The target is a carboxypeptidase-like regulatory domain-containing protein from unclassified Dyella.

Target sequence: MKSLLLIAAAVLLTTPAMAGESTGYIYGYADPSAQIVVVNEDTSAVIGVVAKPDGTYRADDLAPGHYAITEAGEHHAQRHLSVNAGKGSNVDLAGHKG

Starting antibody Fv (heavy chain HC and light chain LC, each numbered sequentially): VH: QVQLVQSGAEVKKPGSSVKVSCKASGGSFSVNIYSWVRQAPGQGLEWMGWILPIMGRTNYAQKFQGRVIITADESSNTAYMELNSLKSEDTAVYYCAKLPFPFAGSSDYNDDEVKYIWGQGTMVTVSS VL: DIVLTQTPLSLPVSLGDQASISCRSSQSLLDTRGINYLHWYLQKPGQSPKLLIYKASNRYSGVPDRFSGSGSGTDFTLKISRVEAEDLGVYFCSQDVDYPSLTFGAGTKLELK

This is the structural model for those sequences.
């Protein structure tokens, strides 16, 4: 029996709405005005941002995936995280005594 | 005003390796992206790969994967490109270039955001 | 890797001619913001490449307005409305959709008939 329930699955007309929210972002604190480097570990793409004078930063429009992030300067280590569609990921990079 | 100075010309035999250096001056080294591009005589440009020293991260063009090794020495502000198992078709001028910092959401028309800084090139000749 | 195919590979012209060079990409170079990561360079003998057009259609500083770029996605065109002697050389396209990774087209030699 070719059920109307199978046709109801074809009514996944909600897919257009899901296509509209495809990126995430990283945010947090870094040293004031620090240069911040973001690498997509899946594609090797590199994106840079600069923290504001108050230390806040935000890297927008990131494809979902695995990322490495660091700020320039002494005593900073790479941080690793996943970015999810439609969500922010908090990473504080501020170097102590930096 | 970053300047890139490359090592001198080399003559190599097939099957050997070459390592070309690219010394940067006039700016911060570890946060910059250094790319390697070659050009055979009378031919077009071939991108080989890049390094981001601050993260110790590289990426290589598929054609050169397994034969090229790009490294950086932060203490000397020098990037290196090593090409192994040389063949006559590897005869080319090898360039390093500093690529602009990839600011997200910044202006599209700043010369510093679109212009490469090129080294002078290093001729590598592979012959029997 | 993304492949860029240029046509023609050689383009003989007379001065004052219009010239048109095509670059086709194996994958779309268009991002979700509508930006095309396709660039055009001119290289003269013994010189490093010089940027002409970036992001498909934007002229680099100091480039004459006889140069124009157009196209989107996978198909791009560089046009020179009236060729001058200083325009002779090799033109190539490049892409960096996953910046800083690059590829280049093979080049188009613009030369006098």

Each verdict on binding comes from a prediction of the interface, so structures and outcomes alike are computed, not measured.

Step 1 is HC M55T + HC F101N + LC Y99F, and it scores far below the start. In CDR-H2, HC M55 lies across target V37, V39, A68, I69, T70 and Q78; threonine reaches only Q78. In CDR-H3, HC N101 gives up the phenyl ring's contacts with target Q35, V37 and G48, and in CDR-L3, LC F99 lacks the backbone hydrogen bond to target V46. The lost hydrophobic cover is a likely cost.

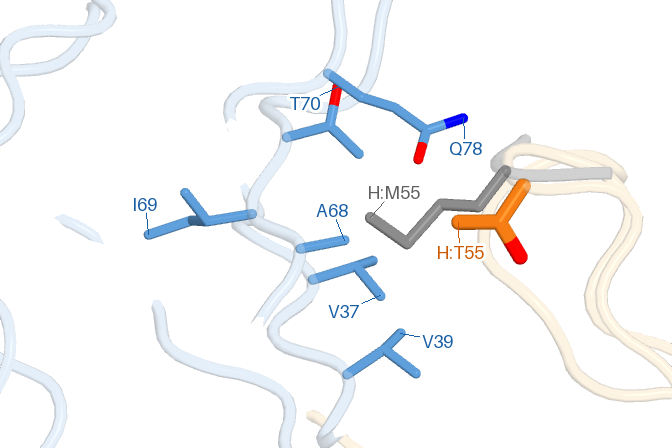
HC M55T beside target V37, V39, A68, I69, T70 and Q78, with the old side chain gray, the new one orange and target residues blue. Dashes in these pictures mark polar contacts in a single prediction; only those that persist from model to model count as bonds in the text.

Step 2, HC L52I + LC Y99L + LC P100R, sends computed binding sharply down. HC I52 keeps target V46 but loses V37. LC L99 touches target V46 without the backbone bond, and LC R100 moves from that valine to target T43. The pose shifts, and a looser hold around target V46 may contribute.

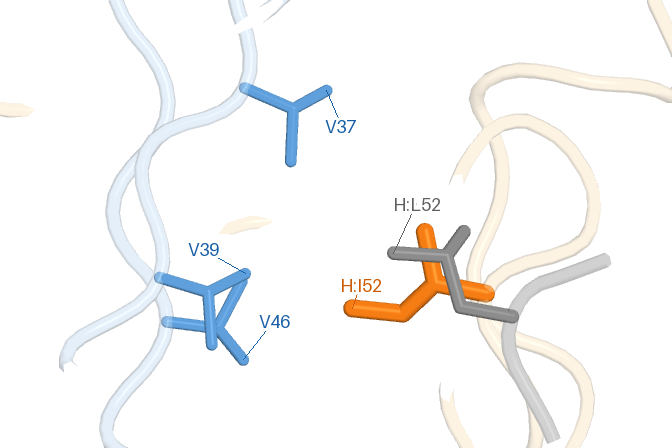
HC L52I with target V37, V39 and V46.

Step 3 tries HC F101Y + HC P102L + LC Y99H and ranks level with the start, which remains the running best. HC Y101 trades target Q35 and V37 for V46 and I47. HC L102 sheds the proline's packing but keeps its backbone bond to target G48, as LC H99 does with target V46. Main-chain pairing with this strand evidently survives several side-chain changes.

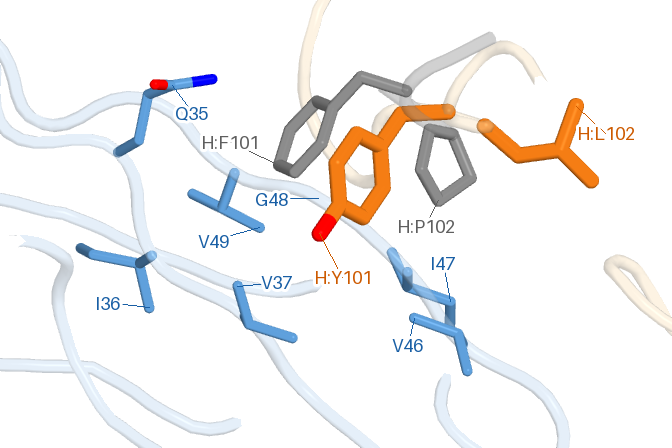
HC F101Y + HC P102L among target Q35 to V37 and V46 to V49.

Step 4, HC A104Y + LC Y99K, is expected to enhance affinity. HC Y104 only grazes target I47 and G48, and the backbone bond to G48 now comes from HC F103 instead of HC A104. LC K99 keeps its bond to target V46. In the shifted pose, HC V31 and HC I54 gain target V37, while HC R57 exchanges its salt bridge with target E41 for a hydrogen bond to target S44. The benefit may lie in this resettling, though neither swap is isolated. Both carry forward into the running best.

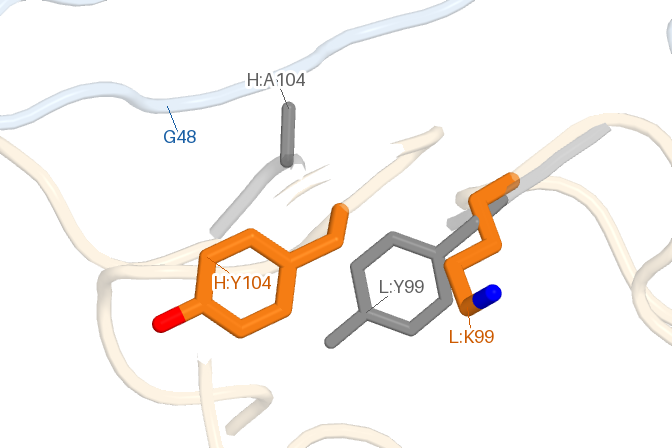
HC A104Y + LC Y99K with target G48, the old binder laid onto the new pose.

With HC I54L + LC K99Y in step 5, computed binding holds steady, and neither swap is kept. HC L54 covers the same target V37, T70 and A72 as isoleucine, and LC Y99 retains the backbone bond. This hints that the lysine is not essential, although the two swaps could offset each other.

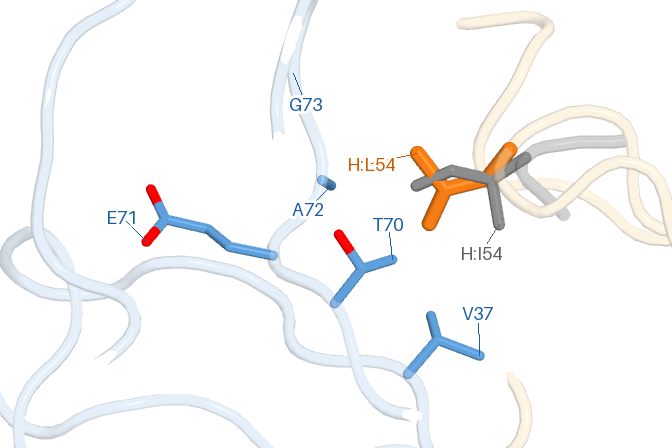
HC I54L beside target V37 and T70 to G73.

Step 6 makes HC F103V + HC Y104L + LC P100F, and the modelled interaction gets weaker. HC F103 rests against target V46 and I47 and bonds to the G48 backbone; valine hardly reaches G48. HC L104 takes over that bond and contacts target I47, while LC F100 leaves target V46 for S44. Two contacts with V46 thus disappear, a plausible cause.

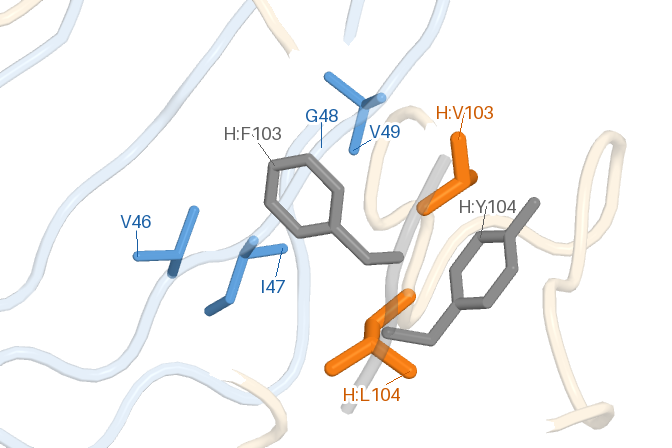
HC F103V + HC Y104L along target V46 to V49, the old binder overlaid on the new pose.

Step 7, HC R57M + HC F101T, scores about the same as the running best, which stands. HC M57 still leans on target V39 but forfeits the hydrogen bonds to target S44 and the E41 backbone. HC T101 touches only target I47, where phenylalanine spans Q35, V37, G48 and V50. The contacts do not explain why these losses are tolerated.

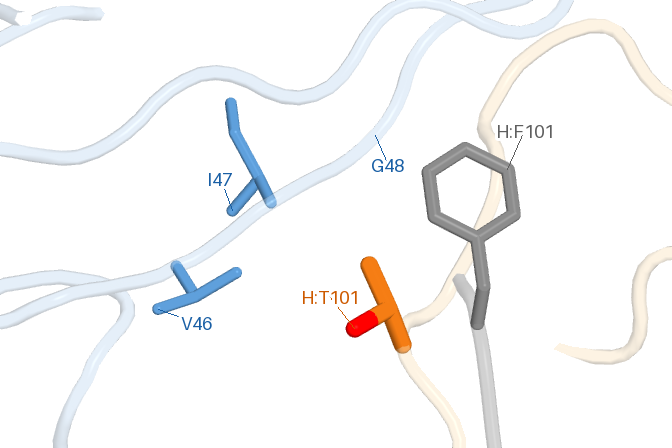
HC F101T with target V46, I47 and G48, the old binder superimposed on the new pose.

In step 8, HC V31N + HC F101W ranks lower. In CDR-H1, HC N31 hydrogen-bonds to target Q35 and touches A72 but leaves V37. HC W101 spreads over target Q35, I36, V37, G48 and V49, yet the pose shifts, parting HC W50 from target S44 and HC I54 from target A72. The new contacts apparently fail to repay those losses.

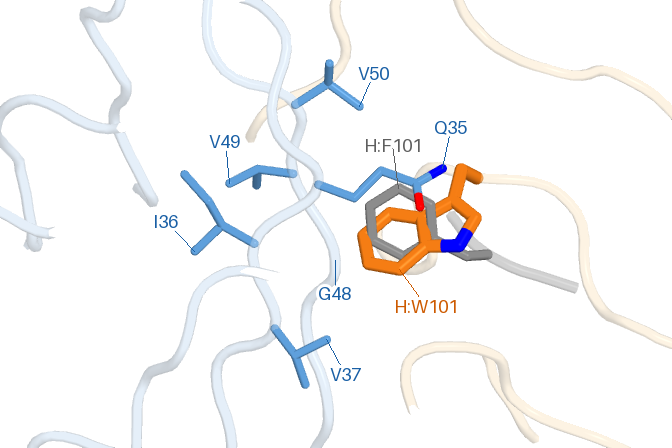
HC F101W against target Q35 to V37 and G48 to V50.

Step 9 pairs HC S106L + LC D98W and is expected to reduce affinity. HC S106 only brushes target D60, and leucine finds no lasting partner. LC W98 gains target A45, where aspartate has no stable contact. The pose moves, but these peripheral changes offer no clear explanation.

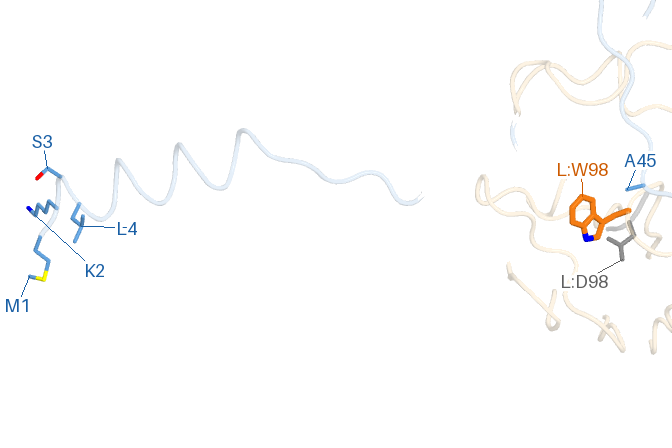
LC D98W with target A45 and M1 to L4.

Step 10 is HC S28Y + HC R57G + LC D98T, and computed binding goes far down. Neither HC Y28 nor LC T98 engages the target. HC G57 loses the arginine's hydrogen bonds and also its contact with target V39, which methionine preserves in step 7. That missing contact, or glycine's added flexibility in CDR-H2, could account for part of the drop.

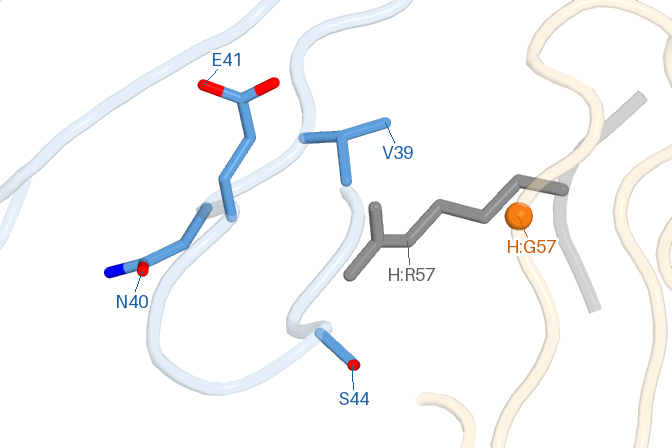
HC R57G beside target V39, N40, E41 and S44.

For step 11, HC S28N + HC R57I + HC G105R scores below the running best. HC N28 adds a hydrogen bond to target Q35, HC I57 keeps only target V39, and HC R105 makes no sustained contact. Meanwhile HC I54 and HC M55 both slip off target V37. Holding target V39 seems insufficient when the rest of CDR-H2 loosens.

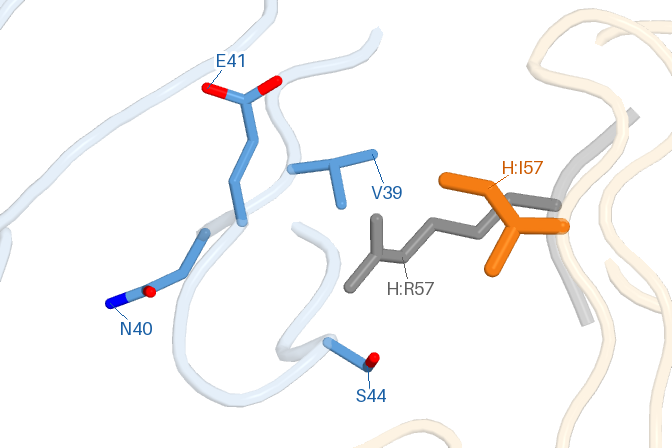
HC R57I with target V39, N40, E41 and S44.

Step 12 brings HC I33T + HC F101H, and the modelled interaction weakens. HC I33 sits against target V46, which threonine scarcely reaches, and HC H101 holds none of the phenylalanine's contacts. Both swaps put more polar groups by a largely nonpolar surface. Since step 7 tolerates a polar HC 101, the loss at HC 33 may matter here.

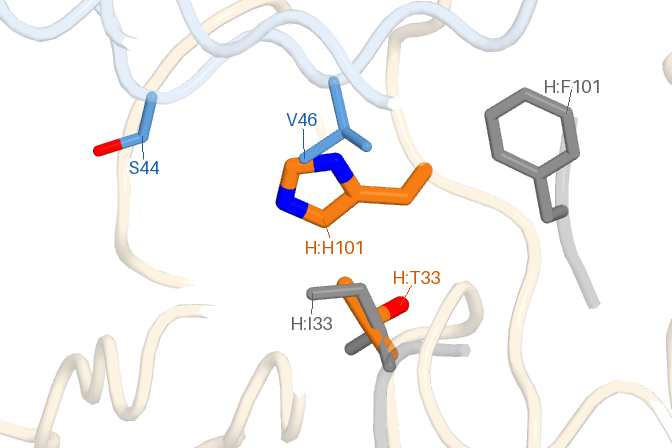
HC I33T + HC F101H with target S44 and V46, the old binder laid onto the new pose.

Step 13, HC I54T + LC S28N + LC V97P, ranks much lower. HC T54 keeps target V37 and hydrogen-bonds to the G73 backbone, but abandons T70 and A72. Neither LC position has a stable target contact before or after. Lost nonpolar packing is one possible cause; proline reshaping CDR-L3 is another.

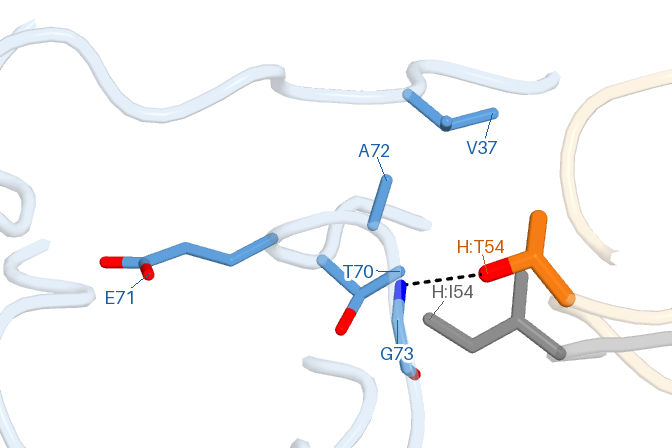
HC I54T near target V37 and T70 to G73.

In step 14, HC I33M + HC F101L lowers computed binding. HC M33 loses target V46, while HC L101 touches target V37 and V46 but no longer Q35, G48 or V50. HC L52 also comes off target V37. Both replacements are hydrophobic, so shape probably matters as well as polarity.

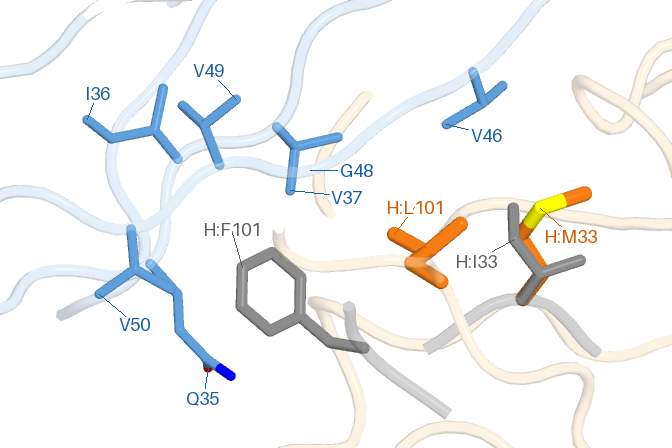
HC I33M + HC F101L among target Q35 to V37, V46 and G48 to V50.

Step 15 tests HC N59H + LC K99I and is expected to reduce affinity greatly. HC H59 loses target S44. LC I99 only skims target V46, without the backbone bond, and HC I33 loses that valine too. As in steps 1 and 2, a nonpolar residue at LC 99 accompanies a broken bond and a large drop, though always alongside other swaps.

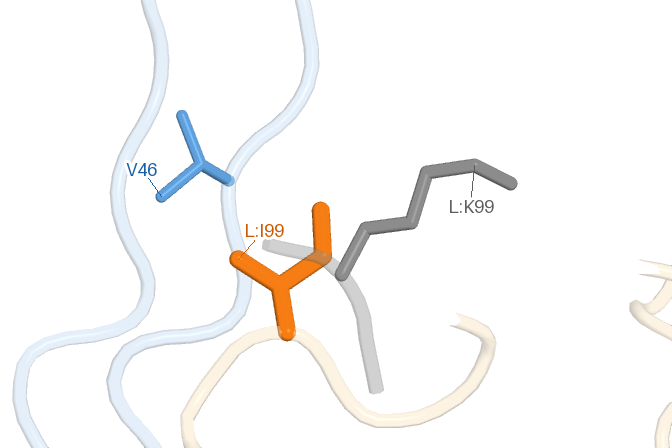
LC K99I beside target V46.

Step 16 combines HC Y34H + HC M55F + LC D98N, and the modelled interaction gets stronger. HC F55 covers the same target V37, V39, A68, I69, T70 and Q78 as methionine, without the backbone hydrogen bond to Q78. A rigid ring may fill this mostly nonpolar patch better. HC H34 stays off the target and LC N98 grazes target A45, while the shifted pose brings HC V31 to target A72 and LC T32 to target T23. The credit cannot be divided, and all three swaps join the running best.

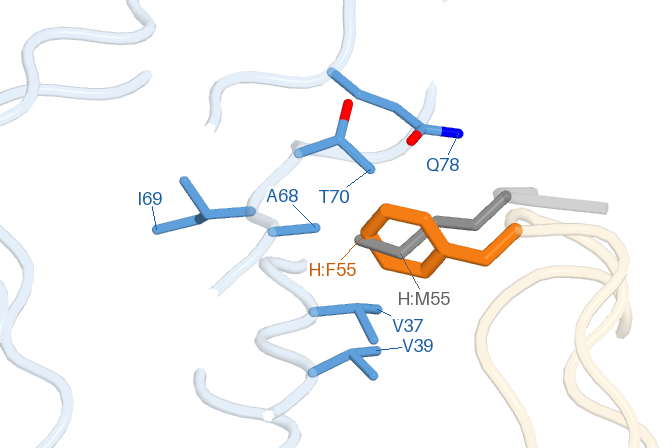
HC M55F against target V37, V39, A68, I69, T70 and Q78.

With HC W50Y + HC Y104V, step 17 scores far below the new running best. HC W50 lies against target S44 and V46, which the smaller tyrosine ring hardly meets. HC V104 retains target I47, and HC R57 loses its bond to the target E41 backbone. The contacts point more toward the missing indole than toward HC 104.

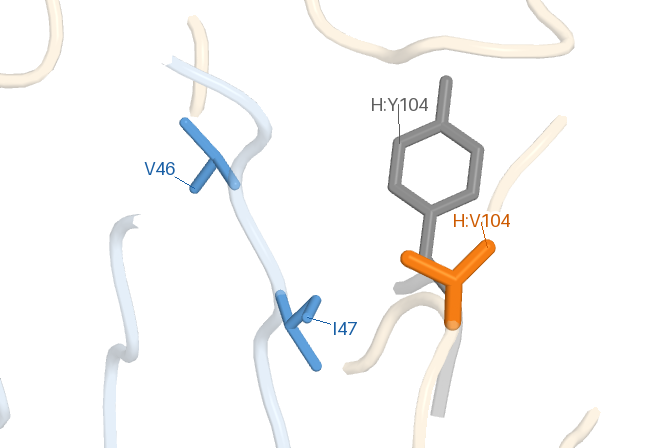
HC Y104V with target V46 and I47.

Step 18 is HC V31T + HC F101L + HC G105Y, and computed binding falls steeply. HC T31 keeps target V37 but loses Q35 and A72. HC L101 exchanges a broad footprint for target V37 and V46, and HC Y105 reaches target V50, A51 and K52. As the pose shifts, HC W50 and HC F103 both leave target V46, suggesting that gains at the edge do not replace central packing.

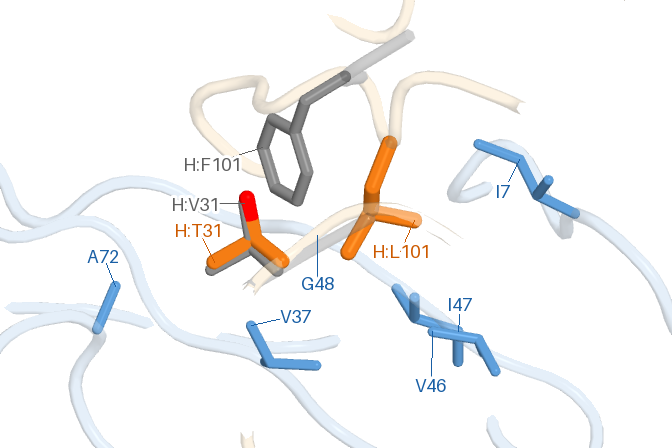
HC V31T + HC F101L with target I7, V37, V46 to G48 and A72, the old binder overlaid on the new pose.

The overall best is the design from step 16, which ranks higher than the start and has a confidently predicted interface. It carries HC Y34H + HC M55F + HC A104Y + LC D98N + LC Y99K.

Final sequence: VH: QVQLVQSGAEVKKPGSSVKVSCKASGGSFSVNIHSWVRQAPGQGLEWMGWILPIFGRTNYAQKFQGRVIITADESSNTAYMELNSLKSEDTAVYYCAKLPFPFYGSSDYNDDEVKYIWGQGTMVTVSS VL: DIVLTQTPLSLPVSLGDQASISCRSSQSLLDTRGINYLHWYLQKPGQSPKLLIYKASNRYSGVPDRFSGSGSGTDFTLKISRVEAEDLGVYFCSQDVNKPSLTFGAGTKLELK

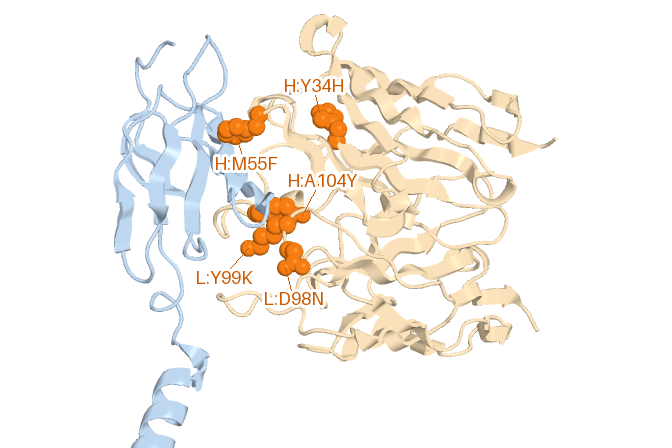
The final complex, with the target pale blue, the binder pale orange and side chains that differ from the start as orange spheres.

The predictions favor a binder that covers the target's nonpolar strand faces and pairs with the backbone of one strand. Around target V46, they favor HC I33, the large ring of HC W50, HC L52, HC F103 and LC P100. The patch spanning target V37, V39 and A68 to A72 suits valine at HC 31, isoleucine or leucine at HC 54, and a large hydrophobic residue at HC 55, phenylalanine in the best design.

The backbone bonds run from HC F103 to target G48 and from LC 99 to target V46, the latter holding with lysine, tyrosine or histidine. HC 57 appears to suit a long side chain reaching target V39, such as arginine or methionine. HC 101 is less clear: phenylalanine packs broadly, but tyrosine and threonine each appear in designs that hold their rank.

The predictions disfavor small or polar replacements on the CDR-H2 patch, phenylalanine, leucine or isoleucine at LC 99, and new outlying contacts that come at the expense of target V37 or V46. Because every step combines swaps, each preference for a single position remains an inference.